# Side-chain swaps in an antibody Fv against an S24 family peptidase

The target is an S24 family peptidase from Gammaproteobacteria, possibly a single domain of it: MLGTIEDKSPILVDVGITDFVDEGAYVFTWLQHLFVKRVQIHDAEHYLLVSDNKSFEPQKARMEDVHFQAKVLGAWNFRKL

The starting binder is an antibody Fv with heavy and light variable chains: VH: EVQLVESGGGLVQPGGSLRLSCAASGFTFSDYYMSWVRQAPGKGLEWVSVIKDSGSTYYADSVKGRFTISRHNSKNTLYLQMNSLRAEDTAVYYCARTTKYFAVWGQGTTVTVSS VL: DIVMTQSPSFLSASVGDRVTITCRASQGIYKSRFAWYQQKPGKAPKLLIYAASRLQSGVPSRFSGSGSGTEFTLTISSLQPEDFATYYCQQSGEDSSSTFGQGTKLEIK

Structure prediction before any mutation:
């Protein structure tokens, strides 16, 4: 299944960031699937992939299996005034 | 206990060949990238080669075309075939478990290339 | 093509001193691709700091790392006798190649 961009909200990404720079949300491929999740360093050899939906457990991923495409800078929701 | 143990070093003449081995234990070997890193006497560390879990390989320019890294996952063993050896290949050769960093190292095996 | 240059190449210090070692990269690199190693004579190197500032398991808290872009530092806040060693910086490329600095030898005064 392609892309799990949560809530289908528009997101602003920096496609110039193709590596882990700081904890935050990234667009990345892992195990041949595309994700948008928060990424943390777990240890010297693993990232921790964290869903905003707390009903999902964080996933430990080998650093070499995660291929960053962009860093998420923000997301927008429009509300009626 | 995670361990890496190198073997196969020795004295060899210029133009000769050696094959180094690295026996891995205490972890799922097939899940990791593996590298060779060498250190000439009195000198710093020099990365030599990496093999990915996929089998893809990359080499430092100084050894490309002469050295071949390989792995045998069912034997938990990493190899370095060194051909056309030169005096400047004289070094301690370490194997290392690899990501962006080298978190686990063997104790090294010594290769001396001398007439 | 990235050259890693450490300074100083040699450092003499006393137990209890605060020590800083600098590594400069020839072009900007991500913090996540930068590490520090310690090597004692006759021993294999040991990972100290990964991702520029994170301590490897088992490394004493007197060690710290910082920096970004082209300049990175390793600090030992209060030098202990077991800290006399050679220190190497390292960066890794996307192809999993690596480059090390030339090393900094830290000796007891």

The site is largely acidic. It includes a loop from T18 to V21, a stretch from I41 to E45 that runs from strand into loop, and strand residue R62 with the short helix M63 to D65 after it. Binder residues carry the prefix H: (heavy) or L: (light) and are numbered sequentially along each chain; target residues have no prefix.

All structures and binding effects here come from computer prediction, not laboratory measurement. Each round alters the best design so far, called the incumbent, and is judged against it.

## Round 1: L:Y30E

L:Y30, in CDR-L1, rests against D19 and V21. What verdict would you give a glutamate here for binding the target?

Result: Neutral; predicted binding is about flat, and the incumbent stays. The glutamate keeps the contact with V21 but loses D19, as might be expected of two negative charges. The aromatic ring appears dispensable in this design.

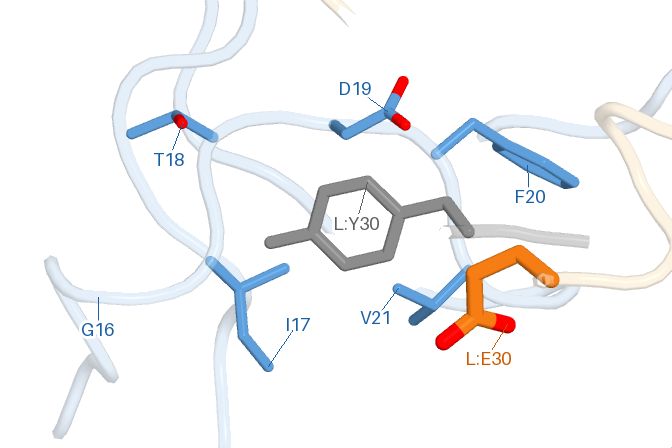
L:Y30E beside target residues G16 to V21, with the old side chain gray, the new one orange and the target's residues blue. Dashes in these pictures mark polar contacts in a single prediction; only those that persist from model to model count as bonds in the text.

## Round 2: H:Y101E

H:Y101, in CDR-H3, lies against A44 and M63. Might the glutamate variant be expected to bind the target more poorly?

Result: Yes, far poorer binding is expected, and the swap is dropped. The variant cannot be placed reliably on the target, so its contacts are unknown. A likely cause is that a charged group replaces a broad ring against two nonpolar side chains, in an already acidic neighbourhood.

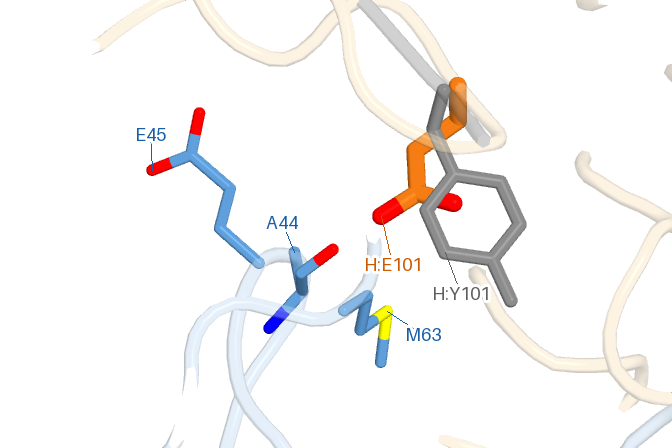
H:Y101E with target residues A44, E45 and M63.

## Round 3: H:Y32N

H:Y32, in CDR-H1, only grazes E45, R62 and E64. Does a smaller, polar asparagine leave the target bound more firmly than the incumbent does?

Result: No, about as firmly, by prediction, so the tyrosine stays. The asparagine still brushes R62 and E64. Both residues remain at the fringe of the interface, which probably explains why the swap matters little.

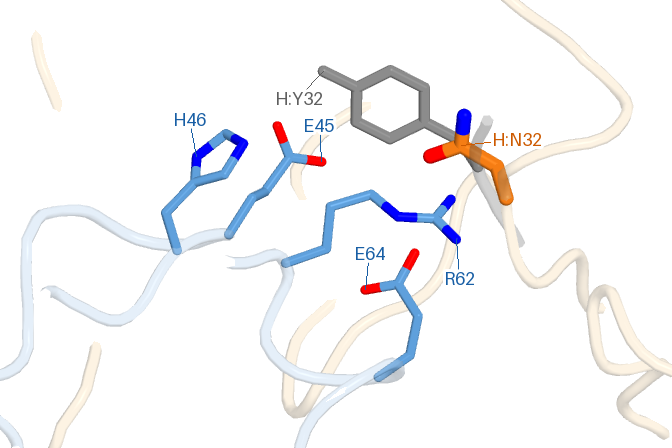
H:Y32N with target residues E45, H46, R62 and E64.

## Round 4: L:Y30S, L:E94H, L:D95K and L:S98T

L:Y30 contacts D19 and V21. In CDR-L3, L:E94 skims T18, while L:D95 and L:S98 make no lasting contact with the target. Give a verdict on the four swaps together: tighter, looser or the same binding?

Result: About the same in the prediction, and none is kept. L:S30 makes only faint contact with F20 and V21, while L:H94 hydrogen-bonds to the T18 backbone and leans on D19. L:K95 and L:T98 stay out of the interface. A gain at L:94 may offset a loss at L:30, or neither may matter much.

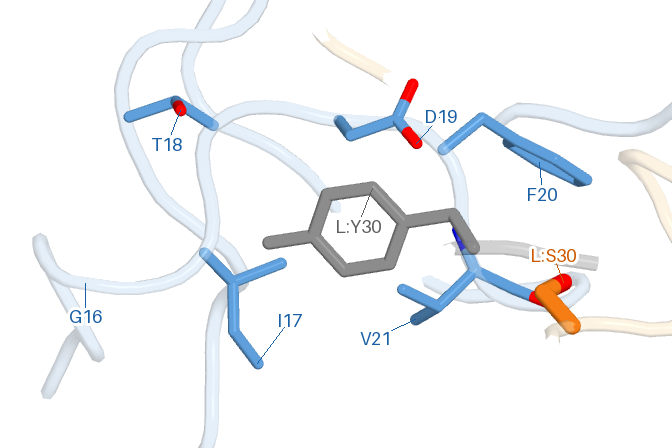
L:Y30S with the target segment G16 to V21.

## Round 5: H:D31P, H:Y33L, H:R97L and L:R33Y

H:D31 makes a backbone hydrogen bond to R62, and H:Y33 lies against E64. H:R97 forms a salt bridge with E45, and L:R33 forms one with D19. With all four swaps in, is the binder predicted to hold the target any differently?

Result: Yes, it is predicted to lose much of its hold, and the set is discarded. No dependable bound arrangement emerges. Removing two arginines that pair with target acids is a plausible cause, but proline may also distort CDR-H1, and no single swap can be blamed.

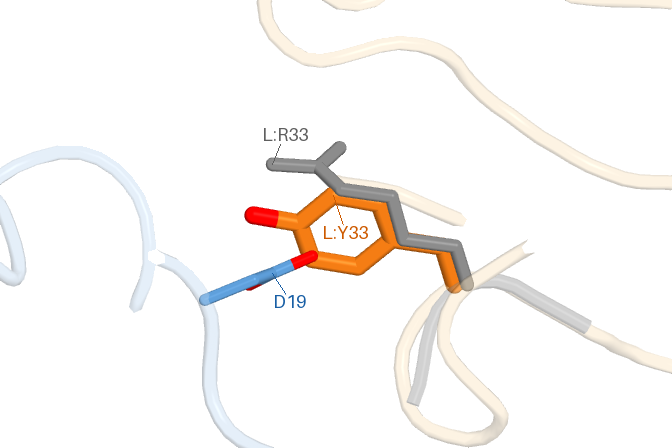
L:R33Y near target residue D19, with the variant laid onto the earlier design's pose.

## Round 6: H:T99S

H:T99, in CDR-H3, hydrogen-bonds to the A44 backbone and sits against E45. Serine keeps the hydroxyl and omits a methyl group. How would you rate this swap for binding?

Result: Favourable; predicted binding goes up, and H:T99S joins the incumbent. Serine preserves both contacts, and neighbouring H:K100 gains a hydrogen bond to Y47. Losing the methyl may let the loop settle more comfortably, although the contacts at H:99 itself do not explain the gain.

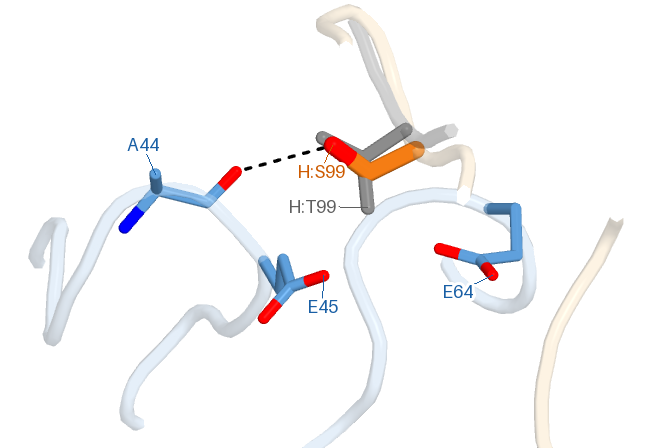
H:T99S with target residues A44, E45 and E64.

## Round 7: H:S99D

H:S99 now holds the A44 backbone and touches E45. Might an aspartate here be expected to weaken binding?

Result: Yes, weaker binding is expected, so serine stays. The aspartate has no stable contact with the target. H:K100 also loses its salt bridge to D19, and L:Y30 and L:S32 lose hydrogen bonds to the T18 backbone and D19, respectively. Aspartate lacks the hydroxyl donor of serine and threonine and probably repels E45, which could shift the wider interface.

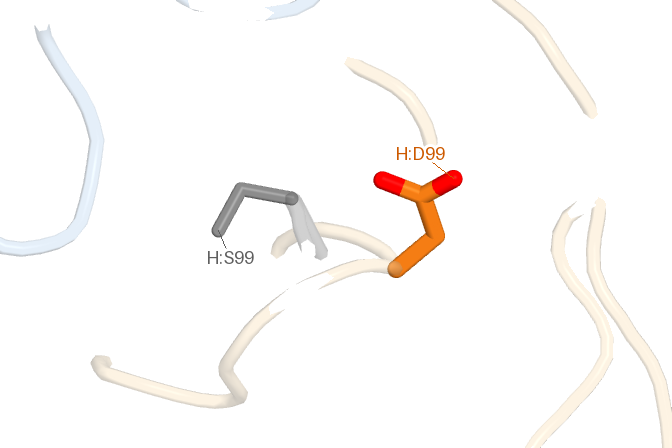
H:S99D, with the old binder laid onto the new pose and no target residue near enough to draw.

## Round 8: L:Y50R

L:Y50, a framework residue just before CDR-L2, lies across I41, D43 and A44. Would you expect arginine to leave the target bound more firmly than the incumbent does?

Result: No, much less firmly in the prediction, and the swap is rejected. The modelling yields no trustworthy complex. Although arginine could in principle pair with D43, this spot seems to need the tyrosine's flat ring against I41 and A44. An acidic target does not welcome positive charge everywhere.

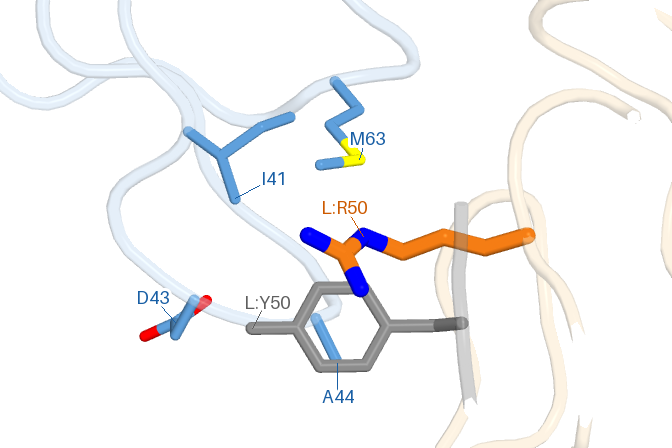
L:Y50R with target residues I41, D43, A44 and M63.

## Round 9: H:Y101M, L:S32T, L:Y50A and L:R54N

H:Y101 covers A44 and M63, and L:Y50 covers I41, D43 and A44. L:S32, in CDR-L1, touches F20 and hydrogen-bonds to its backbone and to D19. L:R54, in CDR-L2, rests on I41. What is your call on these four swaps: tighter, looser or the same?

Result: Far looser, as predicted, and the incumbent stands. H:M101 and L:A50 each retain only A44. L:T32 keeps F20 and reaches V21 but loses the bond to D19, while L:N54 still touches I41. Losing both rings is the likeliest cause, in line with rounds 2 and 8, though the combination cannot prove it.

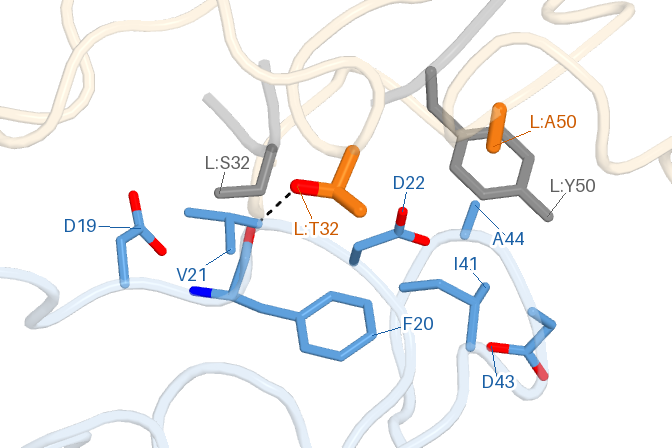
L:S32T and L:Y50A with target residues D19 to D22, I41, D43 and A44.

## Round 10: H:A103T

H:A103, in CDR-H3, sits against E45. If we swap in threonine, does the binder hold the target any differently?

Result: Yes, it is predicted to hold on better, and H:A103T is carried forward. Threonine keeps the contact and adds a hydrogen bond to E45. Its hydroxyl gives the carboxylate a partner that alanine's methyl cannot, which probably accounts for the gain.

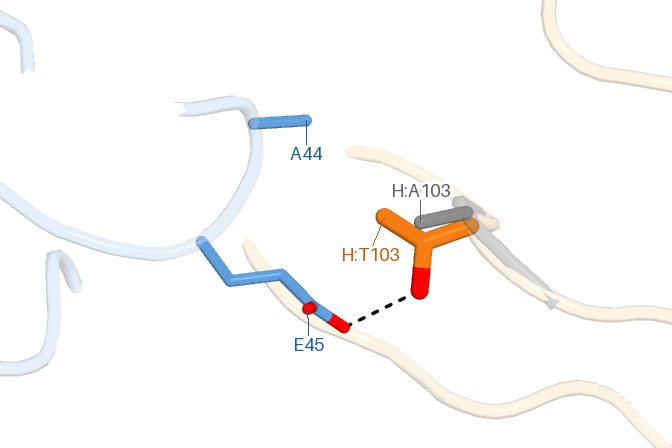
H:A103T with target residues A44 and E45.

## Round 11: H:Y32W

In the current incumbent, H:Y32 lightly brushes E45, H46 and R62. What verdict would you give the larger tryptophan?

Result: Unfavourable; computed binding goes down, and tyrosine remains. Tryptophan presses more fully against E45 and R62, while a salt bridge between L:K31 and D22 disappears. Since the smaller asparagine is neutral in round 3, extra bulk may crowd two target residues that already have binder partners. More contact need not mean a better fit.

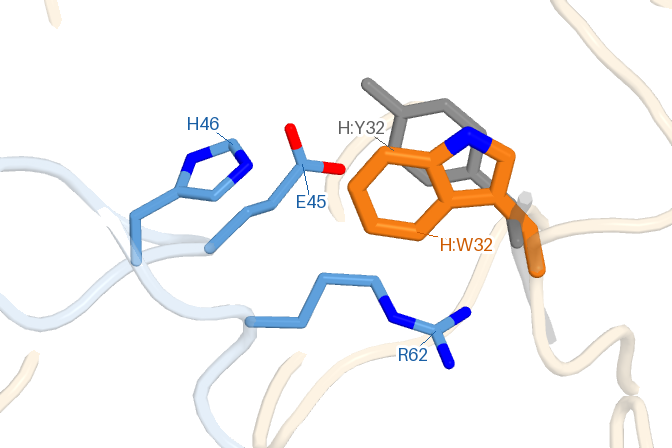
H:Y32W with target residues E45, H46 and R62.

## Round 12: L:S32T

L:S32 touches F20 and hydrogen-bonds to both D19 and the F20 backbone. Might threonine, this time alone, be expected to bind more poorly?

Result: No; binding should be similar, and the incumbent is unchanged. Threonine keeps the D19 bond and the F20 contact but gives up the backbone bond. L:R33 loses its packing against D19, and the L:K31 bridge to D22 goes too, apparently at little cost. This suggests that L:S32T is not the main problem in round 9.

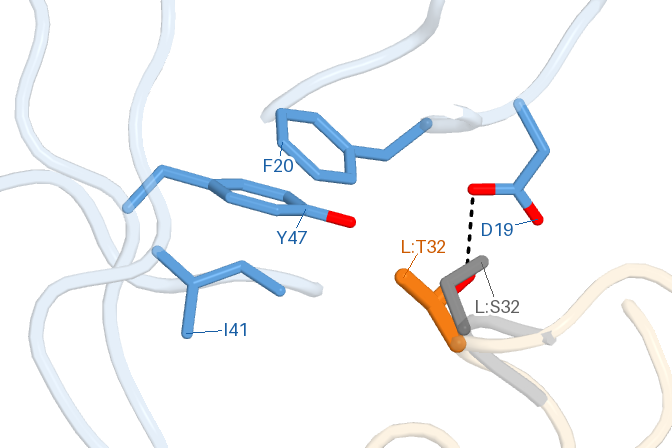
L:S32T with target residues D19, F20, I41 and Y47.

## Round 13: L:Y30H

L:Y30 now hydrogen-bonds to the backbone of G16 and T18, besides resting on D19 and V21. Does histidine leave the target bound more firmly?

Result: No, less firmly according to the prediction, so the swap is not kept. Histidine retains only D19, and the L:K31 bridge to D22 is again absent. Losing the backbone bonds and V21 together may be the cost. The glutamate and serine tried here both keep some contact with V21, though in an earlier design.

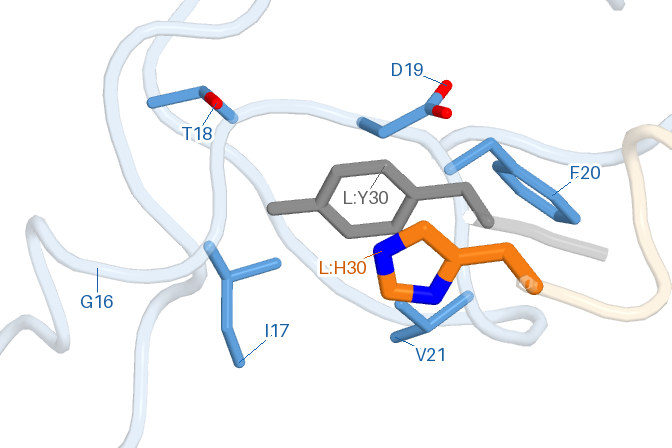
L:Y30H alongside target residues G16 to V21.

## Round 14: H:Y33W, L:Y30N, L:S32A and L:E94L

H:Y33 lies against E64, and L:E94 grazes T18. L:Y30 bonds to the G16 and T18 backbone and touches D19 and V21, while L:S32 bonds to D19 and the F20 backbone. Your verdict on all four swaps: tighter, looser or the same?

Result: Predicted to be tighter, and all four enter the incumbent. L:N30 touches V21 and hydrogen-bonds to D19 and the F20 backbone, taking over the bonds of L:S32, whose alanine replacement simply nestles against F20. H:W33 stays on E64, and L:L94 meets D19, with an acid removed from that neighbourhood. The rearranged bonds, larger ring and reduced negative charge could each help, but none is tested alone. The L:K31 bridge to D22 is lost here too, so it seems inessential.

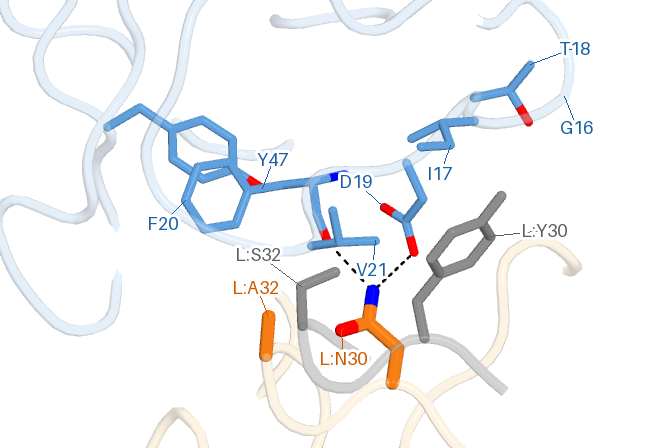
L:Y30N and L:S32A with target residues G16 to V21 and Y47.

## Round 15: H:S56T

H:S56, in CDR-H2, makes no persistent contact with the target. With threonine in its place, does the binder hold on any differently?

Result: Not really; predicted binding is much as before, and serine stays. Threonine also remains clear of the target, so its extra methyl presumably has nothing to act on. H:Y32 gains contact with R62 without evident benefit.

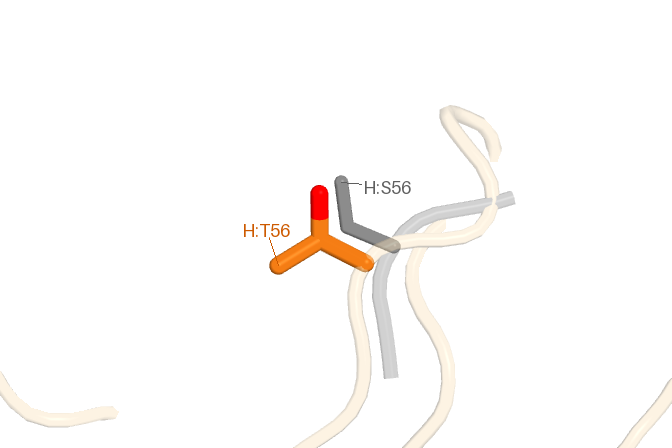
H:S56T, with no target residue close enough to be shown.

## The final design

The best design overall is the incumbent from round 14: VH: EVQLVESGGGLVQPGGSLRLSCAASGFTFSDYWMSWVRQAPGKGLEWVSVIKDSGSTYYADSVKGRFTISRHNSKNTLYLQMNSLRAEDTAVYYCARTSKYFTVWGQGTTVTVSS VL: DIVMTQSPSFLSASVGDRVTITCRASQGINKARFAWYQQKPGKAPKLLIYAASRLQSGVPSRFSGSGSGTEFTLTISSLQPEDFATYYCQQSGLDSSSTFGQGTKLEIK

It carries H:Y33W, H:T99S, H:A103T, L:Y30N, L:S32A and L:E94L. It is predicted to bind far better than the starting Fv, and its interface is modelled with confidence.

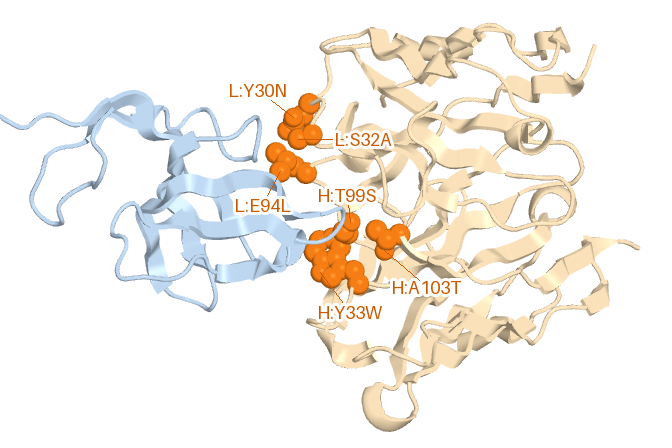
The whole final complex, with the target pale blue, the binder pale orange and side chains that differ from the start as orange spheres.

## What this target wants from a binder

The predictions favour tyrosine rings at H:101 and L:50, covering the mostly nonpolar surface around A44, M63 and I41. Beside them, they favour small hydroxyl side chains: serine at H:99 for the A44 backbone and threonine at H:103 for E45.

Charge pairs surround this core. In the final model, H:R97 meets E45, L:R33 meets D19, H:K100 meets E64 and H:D53 meets R62. These look worth preserving, though none is tested singly. The loop from D19 to V21 is well served by a polar L:N30 with nonpolar L:A32 and L:L94, a set favoured together with H:W33 against E64.

The predictions argue against acids at H:99 or H:101, arginine at L:50, tryptophan at H:32 and histidine at L:30. They also disfavour the combined swaps that remove both central tyrosines or both H:R97 and L:R33. Swaps at positions that never engage the target, such as H:56, show little promise.